Engineer: The target is a SnoaL-like domain-containing protein.

Target sequence: MRAAFAAINAGDWESMIAGMAPTFTYRFYGDHALSGERHTSAALRLWWQRTERLLPGTVFRVDDVLVAGWPWSTRVATRVTVDAGLPDGSRYDNVVMQFMRMRWGKITEVRTLEDTAVLARALDRLAAAGLAEAHAAPITDASTTYPSTTDASTTDPATATPTGRGRRTR

Starting binder: MRLILRVRFDDERGELTATPYLFNDDDDVDEEDERDDRIAFKVHLSVAETVIKWKERKHKFKVKVNYN

Computed backbone of the complex, before any changes:
């Protein structure tokens, strides 16, 4: 409870998770701790929790949104500026491009690319500052097959269901 | 009927500026076409607001429509 509660600004990304279709693809391009492809809400929640640990207080500014198509087949493209302070006093400033697909108001696909060189340098600074998770393996659906390393060992926090379980049966 | 909606957010003013682009190239636009355009605009605007809300952590926006 405490760790997930403390780490989560639940209003923003929990609302996005609730807006995901039952079957979806969430892909962040690159080869780094925030990259990878996720198809379950459990994995996506772990991914957002990692972003909150690595880049707390990140400000997103949506610069441009394009919406086209039909309610049953909608395409969305966004350009977003992200900005955060790093522990060493330096600044993380980046641009994010996203393509999304939606059907009847639910997200079926998100494909995200940030400037990978900028992000990689920021992750290196985080690791040098002691945040080893900045160099951890990407979170995928396999990450929920067995418990993920979080502070959940103290609690299974704000999500009502145990997160990071990766088990399907009892 | 094809509508692309561009939405820009002015964070300082808390305003969304919506610019519609219509790809209806016939000269026979009638009242039914205009109604369909208004419906498509509202749907697309709702989608854009939802996406922005997910990223900006804001729930209220003033909307300004910019017709080219």
């Amino acid at each position: 409870m405490r760790a997930a509660f403390a780490a989560i600004n639940a209003g923003d990304w929990e609302s996005m998770i609730a807006g995901m279709a039952p079957t979806f693809t969430y892909r962040f391009y690159g080869d780094h701790a925030l990259s990878g492809e996720r198809h379950t809400s459990a994995a996506l929640r772990l991914w957002w929790q990692r972003t909150e640990r690595l880049l707390p207080g990140t400000v997103f500014r949506v610069d441009d949104v394009l919406v086209a198509g039909w309610p049953w087949s909608t395409r969305v493209a966004t350009r977003v500026t992200v900005d955060a302070g790093l522990p060493d006093g330096s600044r993380y400033d980046n641009v994010v491009m996203q393509f999304m697909r939606m059907r009847w108001g639910k997200i079926t696909e998100v494909r995200t690319l940030e400037d990978t060189a900028v992000l990689a340098r920021a992750l290196d600074r985080l690791a040098a500052a002691g945040l080893a998770e900045a160099h951890a393996a990407p979170i995928t659906d396999a990450s929920t097959t067995y418990p993920s390393t979080t502070d959940a060992s103290t609690t299974d926090p704000a999500t009502a269901t145990p997160t990071g379980r990766g088990r399907r049966t009892r | 009927m094809r509508l692309i909606l561009r939405v820009r957010f002015d964070d300082e003013r808390g305003e969304l500026t919506a610019t519609p682009y219509l790809f209806n190239d016939d000269d026979d636009v009638d009242e039914e076409d205009e109604r369909d355009d208004r419906i498509a605009f509202k749907v697309h605007l709702s989608v854009a607001e939802t996406v922005i809300k997910w990223k900006e952590r804001k729930h209220k926006f003033k909307v300004k429509v910019n017709y080219n």

Analyst: Every structure and outcome here reflects a computed view of the interface, not a laboratory measurement.

Engineer: The first variant combines M1K and W54N. The binder's Met1 grazes target Trp70, while its helical Trp54 rests against target Ser15, Met16 and Ile107. Tighter, looser or the same?

Analyst: Predicted to be far looser, with no reliable bound arrangement. Losing the large ring is a plausible cause, but the two mutations aren't separated.

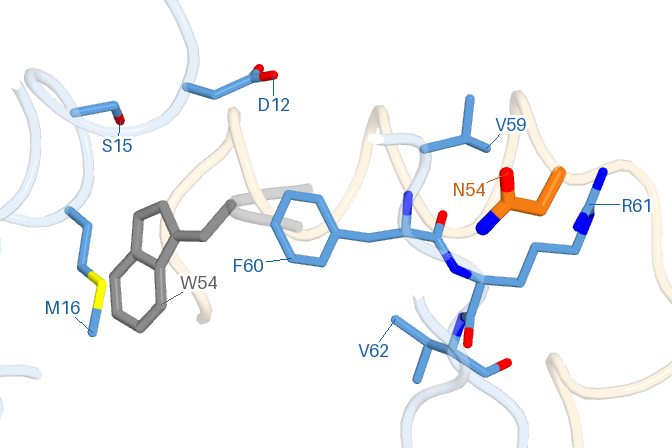
W54N is overlaid on the incumbent's pose, with the old side chain gray, the new one orange, and target residues including Ser15 and Met16 blue. Here and below, any dashes link polar atoms that lie close in one sampled model; the text goes by what most predictions agree on, which may be fewer bonds.

Engineer: Binder Lys53, in the helix, only brushes target Asp12. Does K53Y make a better or a worse binder?

Analyst: A much worse one in the prediction, which cannot place it confidently. Losing a positive charge near Asp12 may matter, though so faint a contact explains little.

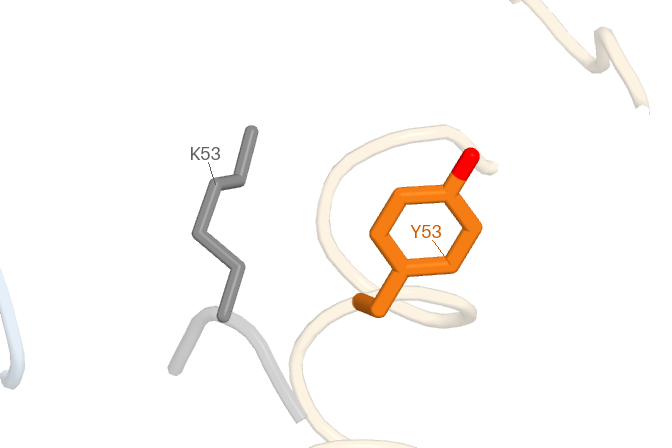
K53Y is overlaid on the incumbent's pose, with no target residue near enough to draw.

Engineer: The binder's loop residue Arg57 touches target Asn9 and forms a salt bridge with Asp12. Would it hold more firmly with R57G?

Analyst: No, a far weaker hold is expected, and the docking becomes uncertain. Glycine removes the side chain and probably makes the loop floppier.

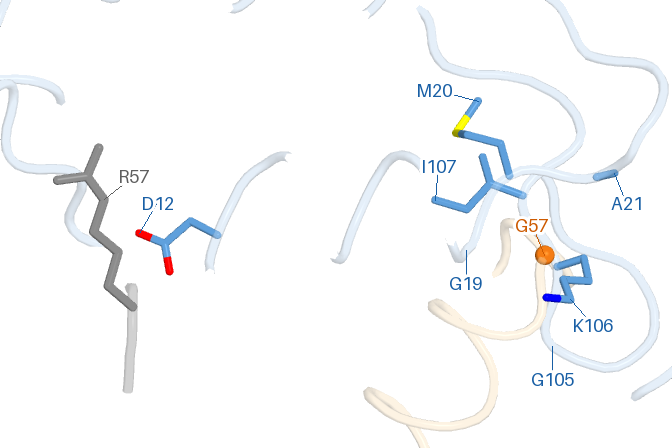
R57G is superimposed on the incumbent's pose, with target residues including Asp12, Gly19 and Ile107.

Engineer: Is W54F likely to reinforce the interaction, where binder Trp54 meets target Ser15, Met16 and Ile107?

Analyst: No, it is predicted to undermine it, leaving no dependable pose. An aromatic ring alone seems insufficient; phenylalanine is smaller and has no polar group.

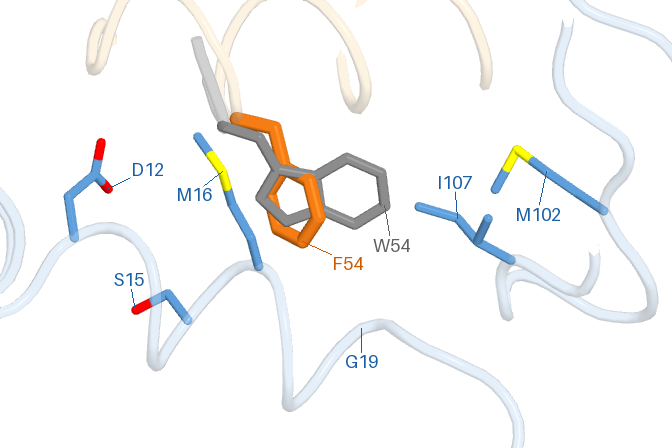
W54F is shown with target residues including Ser15, Met16 and Ile107.

Engineer: Arg6, on the binder's strand, lies against target Leu66 and makes a salt bridge with Asp64. What's the verdict on R6Y?

Analyst: Much looser as modelled, with no settled placement. Tyrosine cannot replace the charge pairing, which probably helps secure this strand.

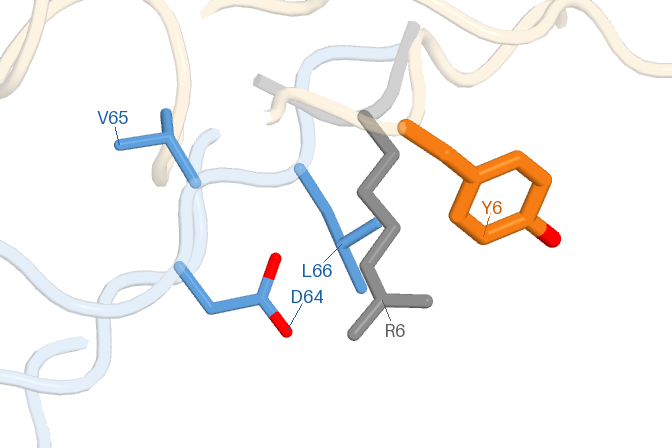
R6Y is overlaid on the incumbent's pose beside target Asp64, Val65 and Leu66.

Engineer: Along that strand, binder Phe9 barely reaches target Val62 and Asp63. Better or worse with F9P?

Analyst: Far better by prediction, so this becomes the incumbent. Pro9 nestles against Val62, and binder Arg8 gains contact with target Asp64. The compact ring may fit more easily, or fix the backbone in a useful shape.

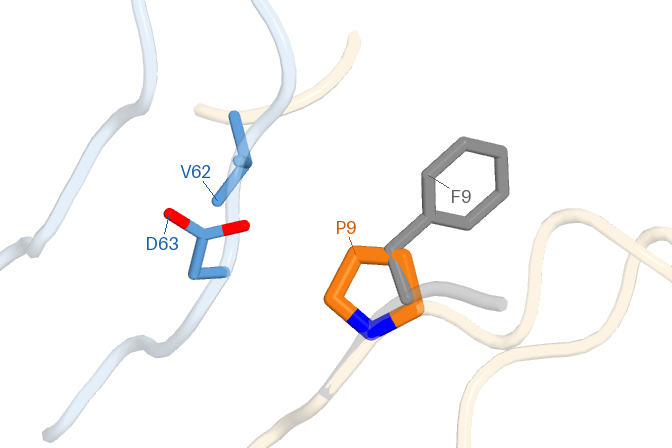
F9P is shown beside target Val62 and Asp63.

Engineer: In this incumbent, helical Lys55 touches target Val62 and Val80 and hydrogen-bonds to Gln98. Binder Arg57 meets target Ile8 and pairs with Asp12. Would K55F plus R57P give a firmer hold?

Analyst: No, the computed hold is far weaker, with no convincing pose. Losing both positive side chains and their polar contacts could be responsible, but neither mutation can be singled out.

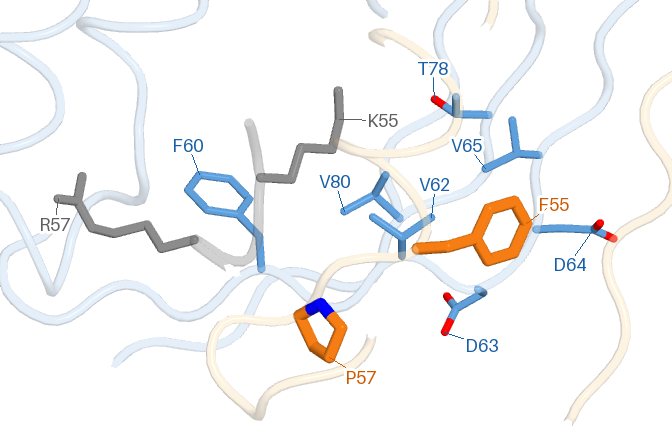
K55F and R57P are overlaid on the incumbent's pose, with target residues including Phe60, Val62 and Val80.

Engineer: Ala48, in the binder's helix, sits just within reach of target Val65 and Val67. Is A48W likely to strengthen the interaction?

Analyst: No, it is expected to weaken it severely, and no clear binding mode emerges. There is probably too little room for tryptophan.

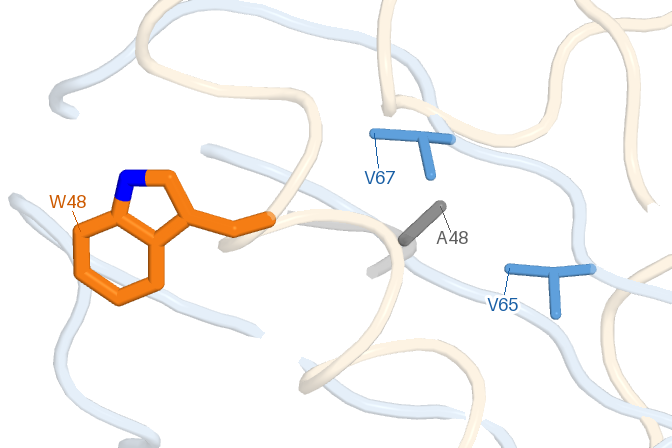
A48W is superimposed on the incumbent's pose beside target Val65 and Val67.

Engineer: K55Y alone replaces the binder lysine that contacts target Val62, Val80 and Gln98. Tighter, looser or unchanged?

Analyst: Far looser in the prediction, without a trustworthy pose. The site seems to suit a slender, flexible, charged side chain better than an aromatic ring.

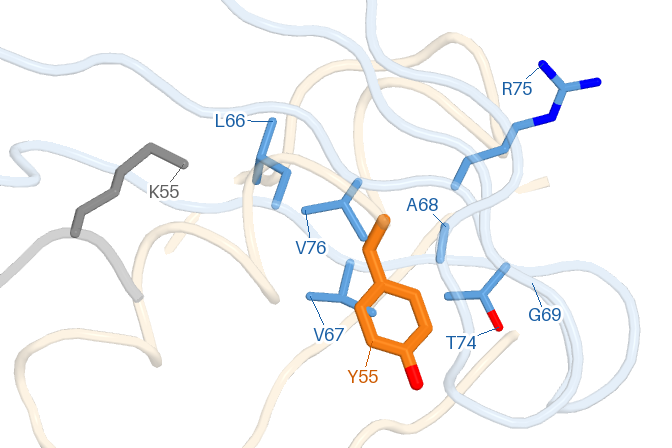
K55Y is overlaid on the incumbent's pose, with target residues including Leu66, Val67 and Thr74.

Engineer: The binder's helical Val43 leans on target Pro71. How do you assess V43H?

Analyst: It gives a better predicted binder and is carried forward. His43 keeps the Pro71 contact, while binder Val47 loses target Met102. Histidine's flat ring may sit well against proline, but the contacts don't clearly explain the gain.

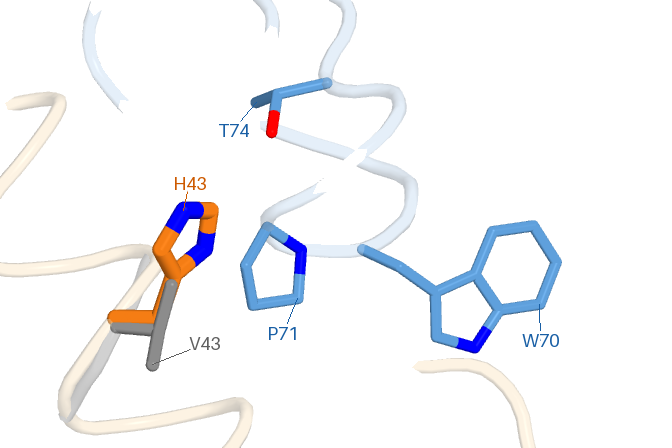
V43H is shown with target Trp70, Pro71 and Thr74.

Engineer: Ile52, also in the binder's helix, lies against target Val62 and Val65. Would I52A hold on more firmly?

Analyst: No, much less firmly according to the prediction, which finds no reliable placement. Alanine is probably too short to cover these hydrophobic valines.

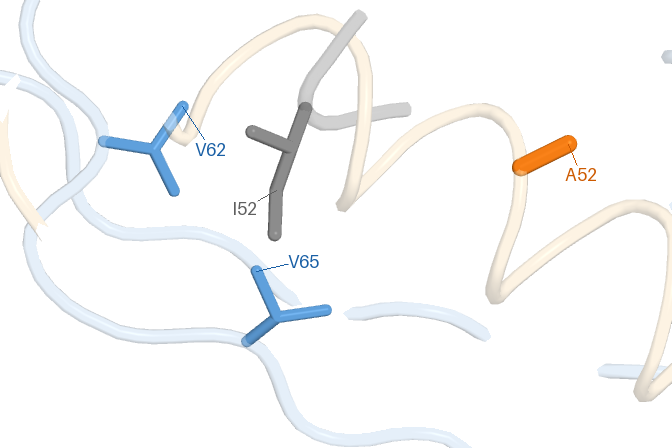
I52A is overlaid on the incumbent's pose beside target Val62 and Val65.

Engineer: Back at binder Ala48, which skims target Val65 and Val67, is A48L likely to reinforce binding?

Analyst: No, modelled binding suffers greatly. Leu48 does contact Val65, but binder Ile52 loses it. Elsewhere, binder Pro9 gains target Asp63, and binder Ala40 and His43 reach target Trp70, the latter by a hydrogen bond to its backbone. Leucine may crowd the helix out of position, so added contacts needn't mean a better fit.

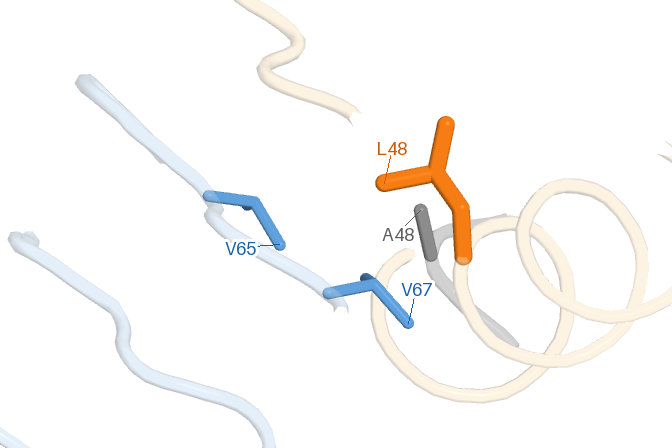
A48L is shown beside target Val65 and Val67.

Engineer: The binder's helical Ala40 has no steady target contact, and its Arg57 now only grazes target Ile8. Your verdict on A40L with R57P?

Analyst: Predicted tighter, and both join the incumbent. Leu40 meets target Trp70, Pro57 meets target Asp12, and binder Met1 gains target Ala68. Binder Lys55 and Glu56 lose packing against target Val80 and Val62, respectively. Leucine may supply hydrophobic contact while proline steadies a loop whose salt bridge is already gone, but neither earns the credit alone.

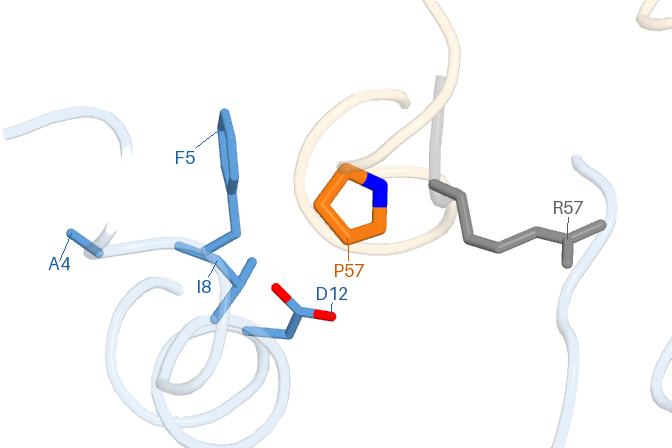
R57P is shown with target Ala4, Phe5, Ile8 and Asp12.

Engineer: Asp11, in a binder loop, touches target Arg61. Does D11P make the binder better or worse?

Analyst: Neither; predicted binding is comparable, and the incumbent stays. Pro11 has no steady partner, suggesting that this contact with Arg61 contributes little.

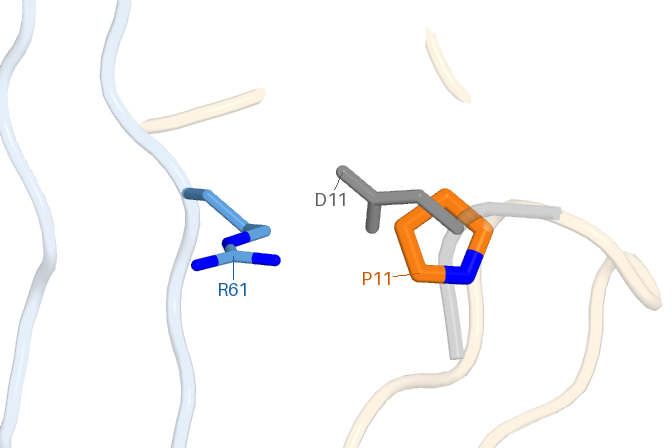
D11P is shown near target Arg61.

Engineer: Binder Trp54 still rests on target Ser15, Met16 and Ile107. Would W54Y grip more firmly?

Analyst: No, about the same grip is expected, so tryptophan stays. Tyr54 keeps Ser15 and Met16, loses Ile107 and forms a backbone-to-backbone hydrogen bond with target Asp12, while binder Val47 gains target Thr74. An aromatic with a polar group may be what fits, although the phenylalanine variant has a different background.

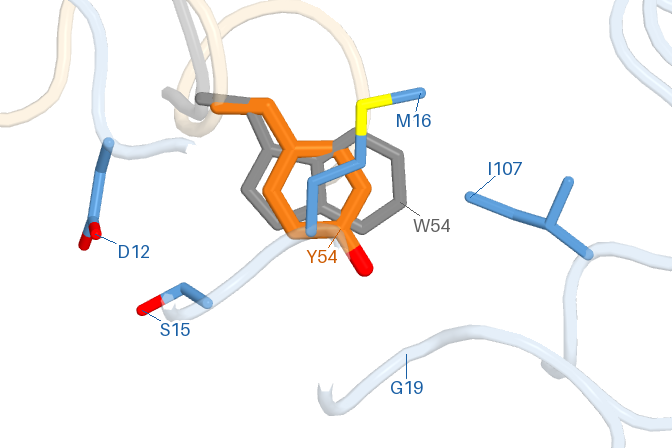
W54Y is shown with target residues including Asp12, Ser15, Met16 and Ile107.

Engineer: The binder's loop residue Glu56 contacts target Arg61 and hydrogen-bonds to the backbone of Val62. Is E56M likely to strengthen the interaction?

Analyst: No, the prediction leaves it much as it is, and Glu56 remains. Met56 lies against Arg61 and Val62 without the hydrogen bond, while binder Met1 and Arg2 lose target Ala68 and Trp70, respectively. Nonpolar contact may roughly offset those losses.

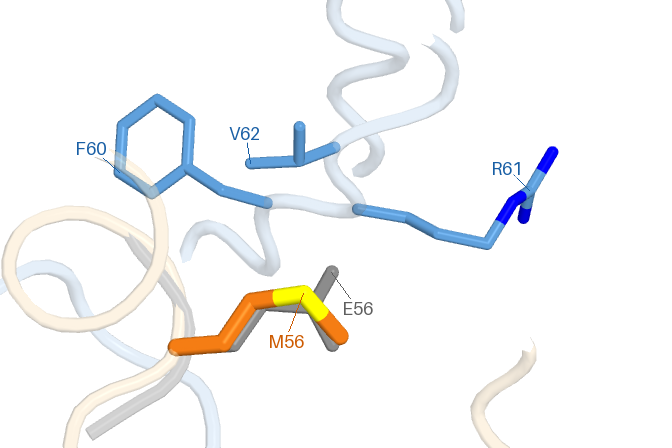
E56M is shown beside target Phe60, Arg61 and Val62.

Engineer: Val51, in the binder's helix, presses against target Met100. Is V51E tighter, looser or the same?

Analyst: Computed to be far looser, with no credible docking. Burying a negative charge against a hydrophobic surface is probably too costly.

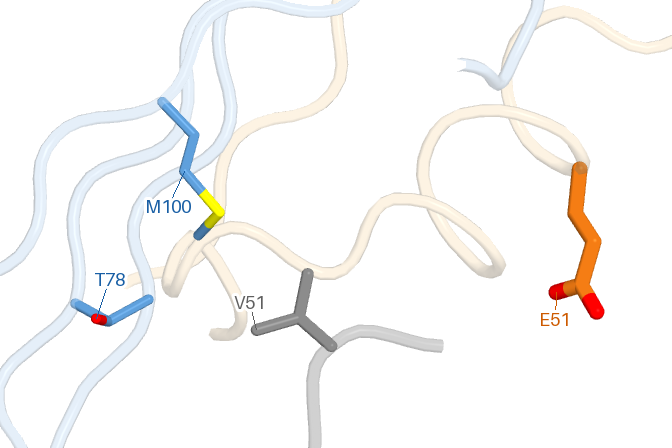
V51E is overlaid on the incumbent's pose beside target Thr78 and Met100.

Engineer: Which design comes out best overall?

Analyst: The one carrying F9P, A40L, V43H and R57P. It is predicted to bind far better than the start, with a confidently modelled interface.

Its sequence: MRLILRVRPDDERGELTATPYLFNDDDDVDEEDERDDRILFKHHLSVAETVIKWKEPKHKFKVKVNYN

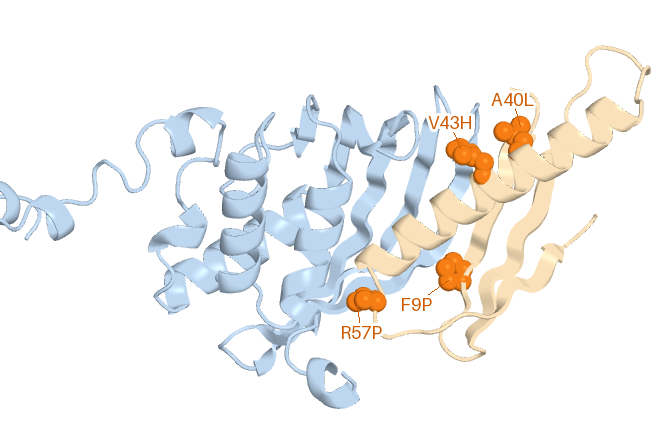
The final complex shows the target in pale blue and the binder in pale orange, with side chains that differ from the start as orange spheres.

Engineer: So what does this target want from a binder?

Analyst: The predictions favor a strand whose Leu5 and Val7 form backbone hydrogen bonds with target Val67 and Val65. It is supported by a positive Arg6 at target Asp64 and a compact Pro9 at target Val62.

On the binder's helix, they favor hydrophobic Val47, Val51 and Ile52 over target Val67, Met100, Val62 and Val65, along with a small Ala48, a flexible Lys55, and tryptophan or tyrosine at 54. Binder Leu40, His43 and His44 cover the target from Val67 to Pro71. Proline at binder position 57 is favored in combination with Leu40, and positions 11 and 56 tolerate the mutations tried.

They disfavor bulk at binder position 48, a negative charge at 51, shortening 52, tyrosine at 6, 53 or 55, phenylalanine at 54 and glycine at 57.